# Fitting a minibinder to YajD, change by change

A valine in a loop of the putative HNH nuclease YajD offered binders a hydrophobic foothold between two arginines. A 75-residue helical minibinder was varied against this site, and each mutant was compared with the reference, the best design up to that point. All structures and outcomes were computed by comparing predicted interfaces, not measured.

Target sequence: MPMTGRCREPNCHNLVIRPLHYCNTHADKEVAYQESRQRWANQDNSKRYKDYDRKRNEDPLKSEQHKFYQTKQWKSLRRVAIARDNGLCQYCLSRGRVRTGKIVDHIVPYEIQPSNRSNLDNLAYCCSYCHKHKTEWEQIYYGTGFGNKHKDVVLVRKVSDIPDLKTP

Starting binder: QSRFERQLERYAEDLEQALEDDEDENISEEQARRIIRMLIRRVYRRNGIPDDEEETESFIRMYMRRLRSFFRRDQ

The predicted pose of the binder on its target:
Amino acid sequence: MPMTGRCREPNCHNLVIRPLHYCNTHADKEVAYQESRQRWANQDNSKRYKDYDRKRNEDPLKSEQHKFYQTKQWKSLRRVAIARDNGLCQYCLSRGRVRTGKIVDHIVPYEIQPSNRSNLDNLAYCCSYCHKHKTEWEQIYYGTGFGNKHKDVVLVRKVSDIPDLKTP
Amino acid sequence: QSRFERQLERYAEDLEQALEDDEDENISEEQARRIIRMLIRRVYRRNGIPDDEEETESFIRMYMRRLRSFFRRDQ
């Protein structure tokens, strides 16, 4: 039998045969999705991706970080953190809002304090929006990221002490 | 409407939206109960109200009844 899924349009209950994502009623959305995918595929992202991965792998700290995320220890910590956090974004929750998480974040970044990488109290489940904005804040505050120099600043260890991240 | 009631309503609306957006059905019925309990406890603490287990369970039953359409029973 062909694999089926639900149309991605909000409140639409029509079935869609994979690999399509939108039903015939919302076929304009399917066309837009396929055009976006084609535009993305037509970019020379493989060279940019390979350059990014190569530079990351050549940096000893980034290489060690990448290896850590592949370990059973990390995967177990991730499960425990998600269960502790009830599947919710802790940064949204600290602002009185409820959203599901996606990424287990190091509150003090791995790059700043690798020795704290396995401390459950330094982990917070968060949504993609908060993770992106926290990463941007970290680059300014700590000086993290490629080509930057680390700053001599006080470590921010609590979710509640992270500056107000814009709500999605 | 009291601060207690406004906070509960906001959490209820957010959770309903999160469940509507949960395309992969990652939030189980059991997890929803845990989330609701945690949210109710946060509201009690923010308002200086002592925990009340019987009232909490009553709120959980009310919320789960409202949310039952998100948790299909195809057994």

In the starting binder's first helix, Tyr11 lay against target Gly96 and that valine, Val98. Binder Asp14 formed a salt bridge with target Arg97 and a hydrogen bond to the Val98 backbone. From the binder's second helix, Ile35 met target Leu88, Met38 and Arg42 met target Leu93, and Leu39 reached target Val98. Binder loop residue Ile27 touched target Thr100.

## Mutant 1

With p.Ala18Ile, predicted affinity rose sharply. In the first helix, alanine had only grazed target Thr100, whereas isoleucine rested against Val98, Arg99 and Thr100, probably filling unused space. Hydrogen bonds also appeared from binder Gln7 and Arg46 to the backbone of target Gly96 and Ser94, respectively, and from binder Asp24 to target Thr100. This mutant became the reference.

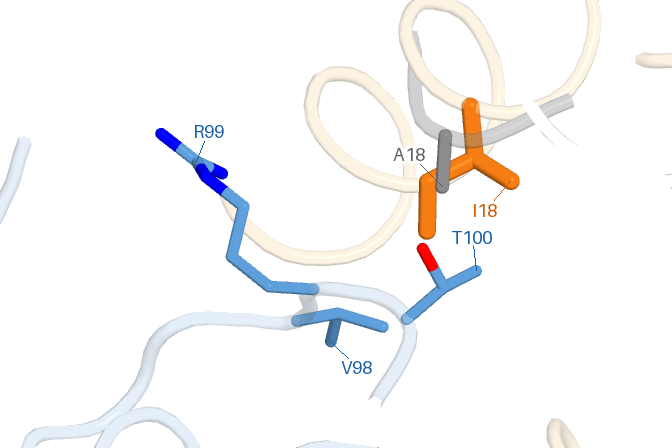
The p.Ala18Ile change beside target Val98, Arg99 and Thr100, with the old side chain gray, the new one orange and target residues blue. Here and below, any dashes link polar atoms that lie close in one sampled model; the text follows the consensus of the predictions, so the two can differ.

## Mutant 2

The p.Gln17Glu change was about neutral for predicted binding. Neither side chain at this first-helix position kept steady contact with the target, so the added charge apparently found no partner. The reference kept Gln17.

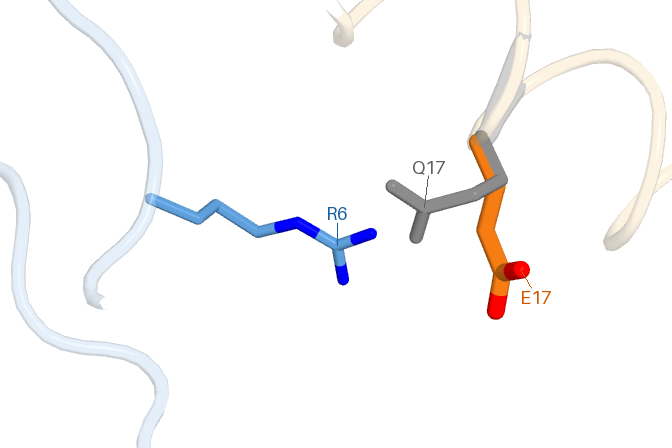
The p.Gln17Glu change with target Arg6, the old binder laid onto the new pose.

## Mutant 3

After p.Gln7Arg + p.Tyr11Leu + p.Phe70Tyr, predicted affinity stood far below the reference's. Arg7 lacked glutamine's hydrogen bond to target Gly96, and Leu11 kept target Val98 but lost Gly96. Position 70, in the third helix, made no lasting contact either way. The binder shifted, separating its Arg10 from target Arg97 and its Asp24 from target Thr100. A looser first helix may explain the rejection, though no change was isolated.

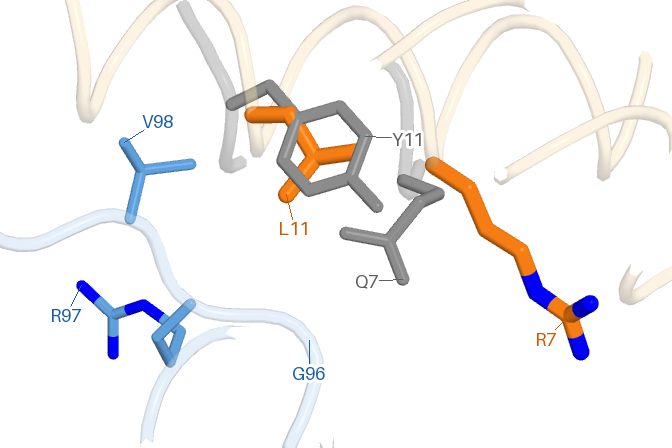
The p.Tyr11Leu and p.Gln7Arg changes beside target Gly96, Arg97 and Val98.

## Mutant 4

The binder received p.Arg10Leu + p.Leu15Phe + p.Leu39Met, and predicted binding was severely impaired. Binder Arg10 had rested against target Arg97 despite their like charges, while Leu15 brushed target Val98 and Leu39 lay against it. The mutant could not be placed reliably and was dropped. Crowding around the valine was one possible cause.

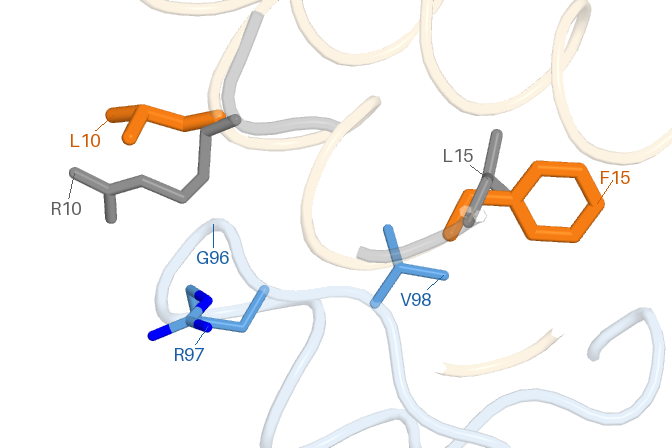
The p.Arg10Leu and p.Leu15Phe changes near target Gly96, Arg97 and Val98, the mutant laid onto the earlier pose.

## Mutant 5

The p.Arg72Glu change seemed to hurt predicted binding. This loop position near the binder's C-terminus had no steady target contact with either charge. The pose moved, but the contacts did not explain why, and Arg72 stayed.

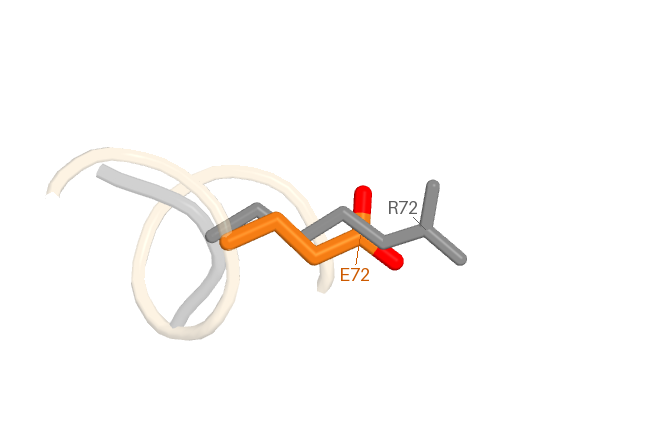
The p.Arg72Glu change, the old binder laid onto the new pose, with no target residue close enough to draw.

## Mutant 6

Predicted affinity for p.Arg42Glu went up. Both side chains lay against target Leu93, but binder Tyr11 now hydrogen-bonded to the Leu93 backbone and also leaned on target Leu93 and Arg97. The hydrogen bonds from binder Gln7, Asp24 and Arg46 disappeared. A negative charge plausibly suited this arginine-rich stretch of the target, letting the tyrosine settle in. This mutant became the reference.

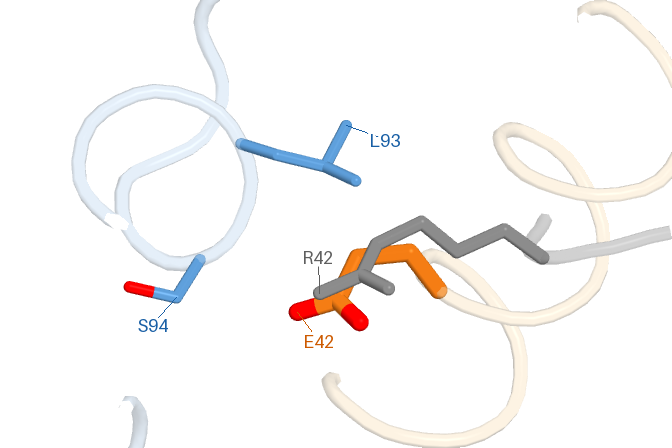
The p.Arg42Glu change beside target Leu93 and Ser94.

## Mutant 7

The p.Glu42Lys change was strongly destabilizing for modelled binding. Lysine still touched target Leu93, and binder Gln7 and Ile35 regained target Gly96 and Leu88, respectively. However, binder Tyr11 lost its newly acquired contacts. Both arginine and lysine thus trailed glutamate, suggesting that positive charge was unwelcome here. Glu42 was retained.

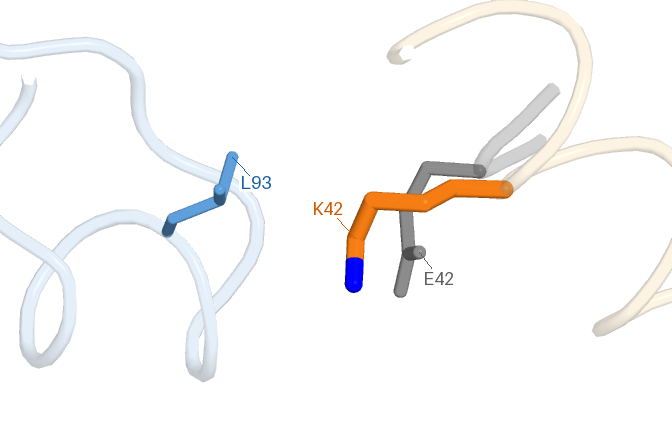
The p.Glu42Lys change beside target Leu93, the old binder laid onto the new pose.

## Mutant 8

With p.Met38Ala + p.Arg46Gln + p.Arg73Ala, expected affinity fell far short of the reference's. Binder Met38 had spanned target Asp85, Asn86, Leu88 and Leu93, a reach alanine cannot match. Binder Arg46 had only skimmed target Leu93 through Gly96, and Arg73 had no steady partner. No dependable pose emerged, and the mutant was discarded. Losing methionine was a likely but unisolated cause.

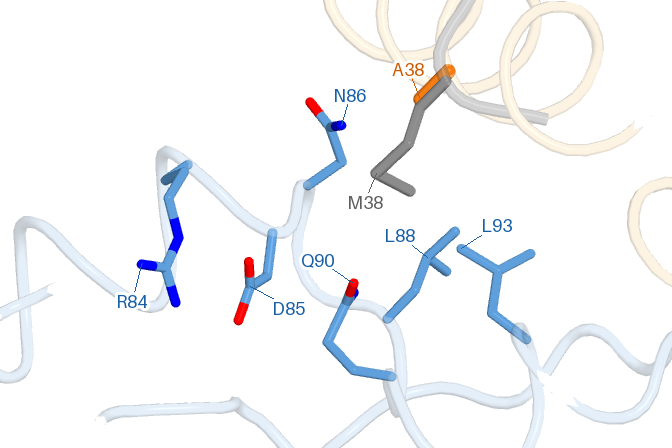
The p.Met38Ala change with target Arg84, Asp85, Asn86, Leu88, Gln90 and Leu93.

## Mutant 9

Introducing p.Arg10Tyr + p.Leu15Tyr + p.Glu42Asp greatly impaired predicted binding. Aromatic rings replaced the binder side chains beside target Arg97 and Val98, while the acid against target Leu93 was shortened. Either added bulk or lost reach could have mattered, but the placement was too uncertain to tell. The reference stood.

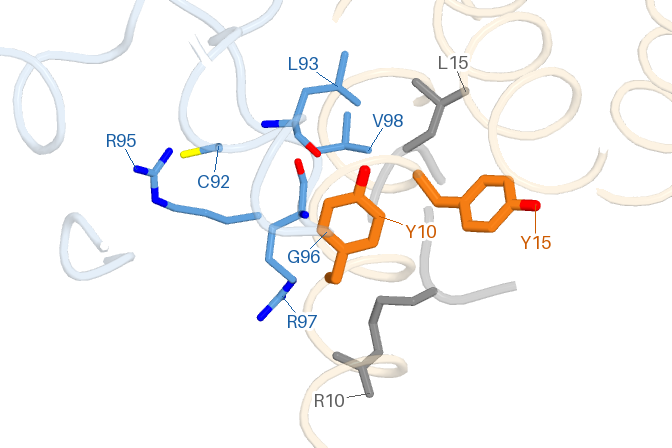
The p.Arg10Tyr and p.Leu15Tyr changes near target Leu93, Arg97 and Val98, the mutant laid onto the earlier pose.

## Mutant 10

On its own, p.Tyr11Asp appeared to hurt predicted binding badly. Tyrosine had covered target Leu93, Gly96, Arg97 and Val98 while hydrogen-bonding to the Leu93 backbone. With aspartate, no reliable complex was modelled, presumably because a short, charged side chain could replace neither the ring's surface nor the hydroxyl's reach. Tyr11 stayed.

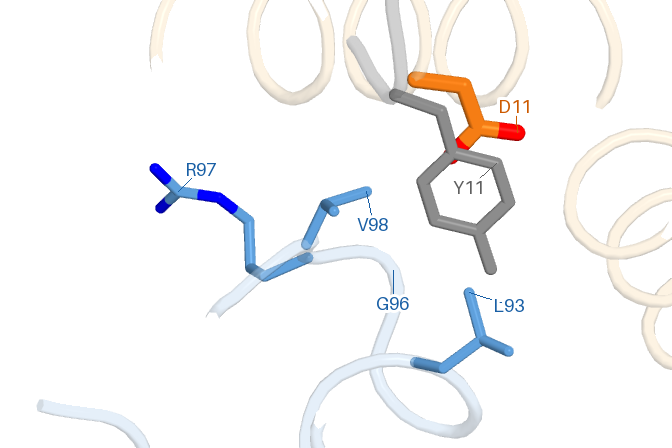
The p.Tyr11Asp change near target Leu93, Gly96, Arg97 and Val98, the mutant laid onto the earlier pose.

## Mutant 11

Computed affinity for p.Arg10Glu + p.Arg34Ser + p.Met38Phe dropped steeply. Glu10 formed no steady pair with target Arg97, despite their opposite charges. Ser34 hydrogen-bonded to target Asn86, which arginine had only brushed, and binder Ile35 gained target Leu88. Phe38 kept methionine's partners except target Asp85, while binder Tyr11 lost its hydrogen bond and its contact with target Arg97. The losses apparently outweighed the gains, and none of the changes was kept.

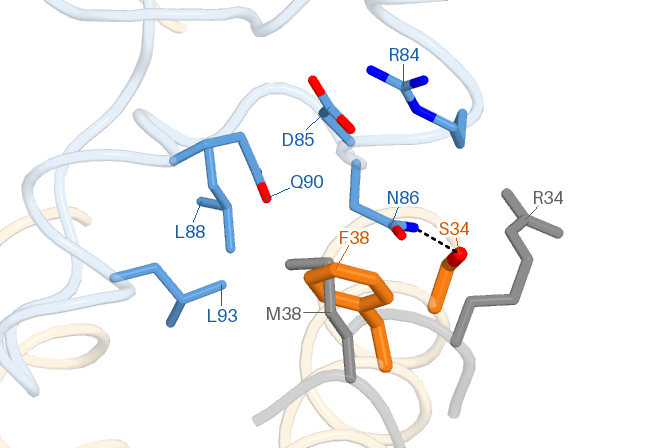
The p.Met38Phe and p.Arg34Ser changes with target Asp85, Asn86, Leu88 and Leu93.

## Mutant 12

The verdict on p.Ser69Arg was strongly destabilizing for predicted binding. Neither residue at this third-helix position held on to the target, yet binder Tyr11 lost its hydrogen bond and its contacts with target Leu93 and Arg97. How the effect reached the tyrosine was unclear. The reference was unchanged.

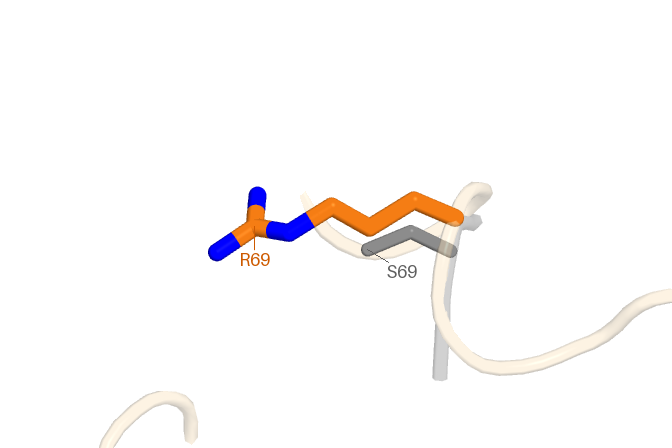
The p.Ser69Arg change, the old binder laid onto the new pose, with no target residue close enough to draw.

## Mutant 13

After p.Ile49Leu, predicted affinity stood roughly level with the reference's. The swap exchanged similar hydrophobic side chains in a binder loop without lasting target contact, so the interface probably had little to respond to. Ile49 remained.

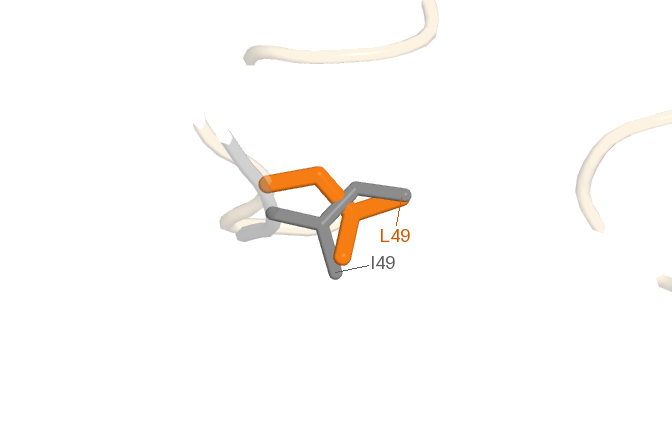
The p.Ile49Leu change, with no target residue close enough to draw.

## Mutant 14

The binder was changed by p.Tyr11Ile + p.Glu42Gln + p.Arg46Ile, and a large predicted impairment followed. All three positions had bordered target Leu93. The changes removed the tyrosine's ring and hydroxyl, the glutamate's charge and the arginine's glancing contact. Their separate effects were unknown, and the mutant, lacking a trustworthy pose, was set aside.

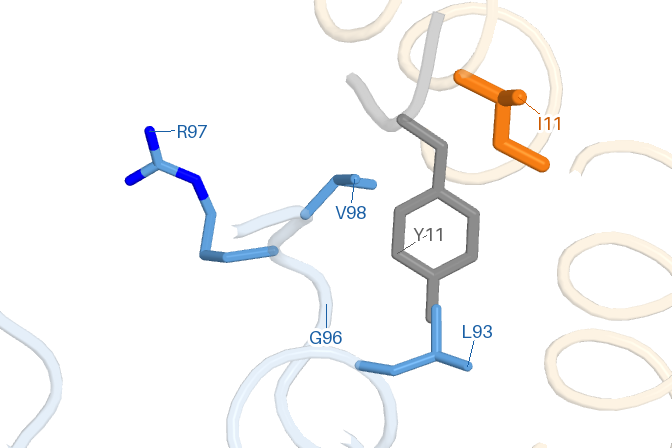
The p.Tyr11Ile change near target Leu93, Gly96, Arg97 and Val98, the mutant laid onto the earlier pose.

## Mutant 15

The p.Ile35Gln change looked very harmful to modelled binding. Isoleucine had rested against target Asn86, and with glutamine the binder found no settled position. A polar amide may have disrupted hydrophobic packing at the interface or within the binder itself. Ile35 was kept.

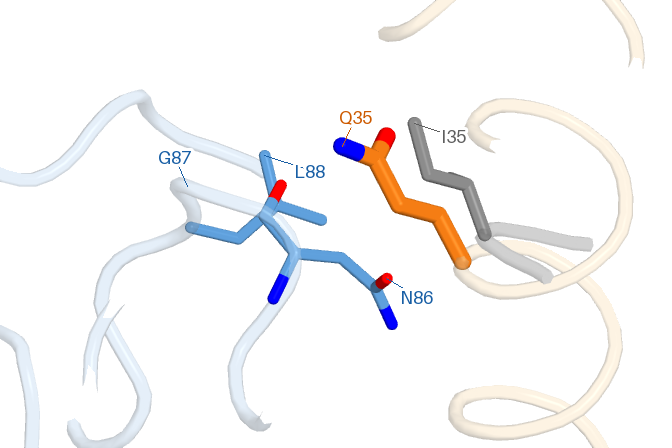
The p.Ile35Gln change near target Asn86, Gly87 and Leu88, the mutant laid onto the earlier pose.

## Mutant 16

Predicted affinity for p.Met38Ser went far down, and the docking became uncertain. Small, polar serine probably could not cover the patch that methionine had occupied across target Asp85, Asn86, Leu88 and Leu93. This single change isolated the importance of binder Met38, which stayed.

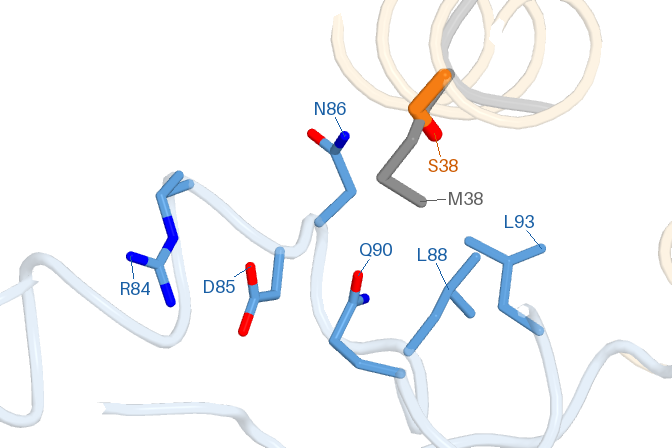
The p.Met38Ser change near target Asp85, Asn86, Leu88 and Leu93, the mutant laid onto the earlier pose.

## Mutant 17

The combination p.Tyr44His + p.Phe59Tyr + p.Ser69Arg was stabilizing for predicted binding and became the reference. None of these second- and third-helix positions steadily touched the target before or after, so contacts left the gain unexplained. Arg69 alone had fared far worse, suggesting that its effect depended on the accompanying changes.

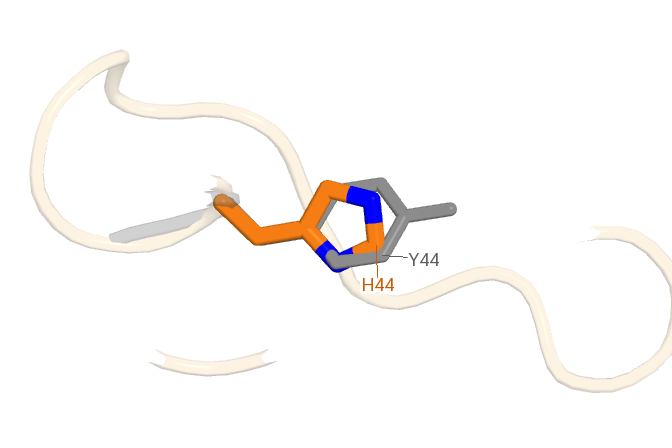
The p.Tyr44His change, with no target residue close enough to draw.

## The resulting design

The best design carried p.Ala18Ile + p.Arg42Glu + p.Tyr44His + p.Phe59Tyr + p.Ser69Arg. Its interface was confidently modelled, and its predicted binding was far better than the starting binder's.

Final binder: QSRFERQLERYAEDLEQILEDDEDENISEEQARRIIRMLIREVHRRNGIPDDEEETESYIRMYMRRLRRFFRRDQ

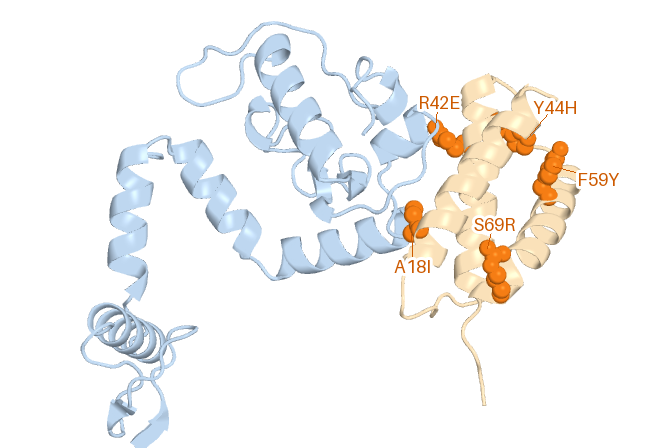
The whole final complex, with the target pale blue, the binder pale orange and side chains differing from the start shown as orange spheres.

## What this target wants

The predictions favored two helices closing around target Leu93 and Val98. On the binder's first helix, that meant tyrosine at 11, for its broad ring and hydrogen bond, and a larger hydrophobic residue such as isoleucine at 18. On the second, it meant hydrophobic Ile35, long, flexible Met38 and acidic Glu42. Binder Asp14, paired with target Arg97, and Leu39, against target Val98, persisted in the final interface, although neither was tested alone.

The predictions disfavored aspartate at binder position 11, glutamine at 35, small side chains at 38 and positive charge at 42. Every mutant that replaced binder Arg10 or placed a ring at 15 also fared poorly, though always alongside other changes. Even away from the interface, charge changes such as those at 69 and 72 could lower predicted affinity, so they were best judged in the context of the whole sequence.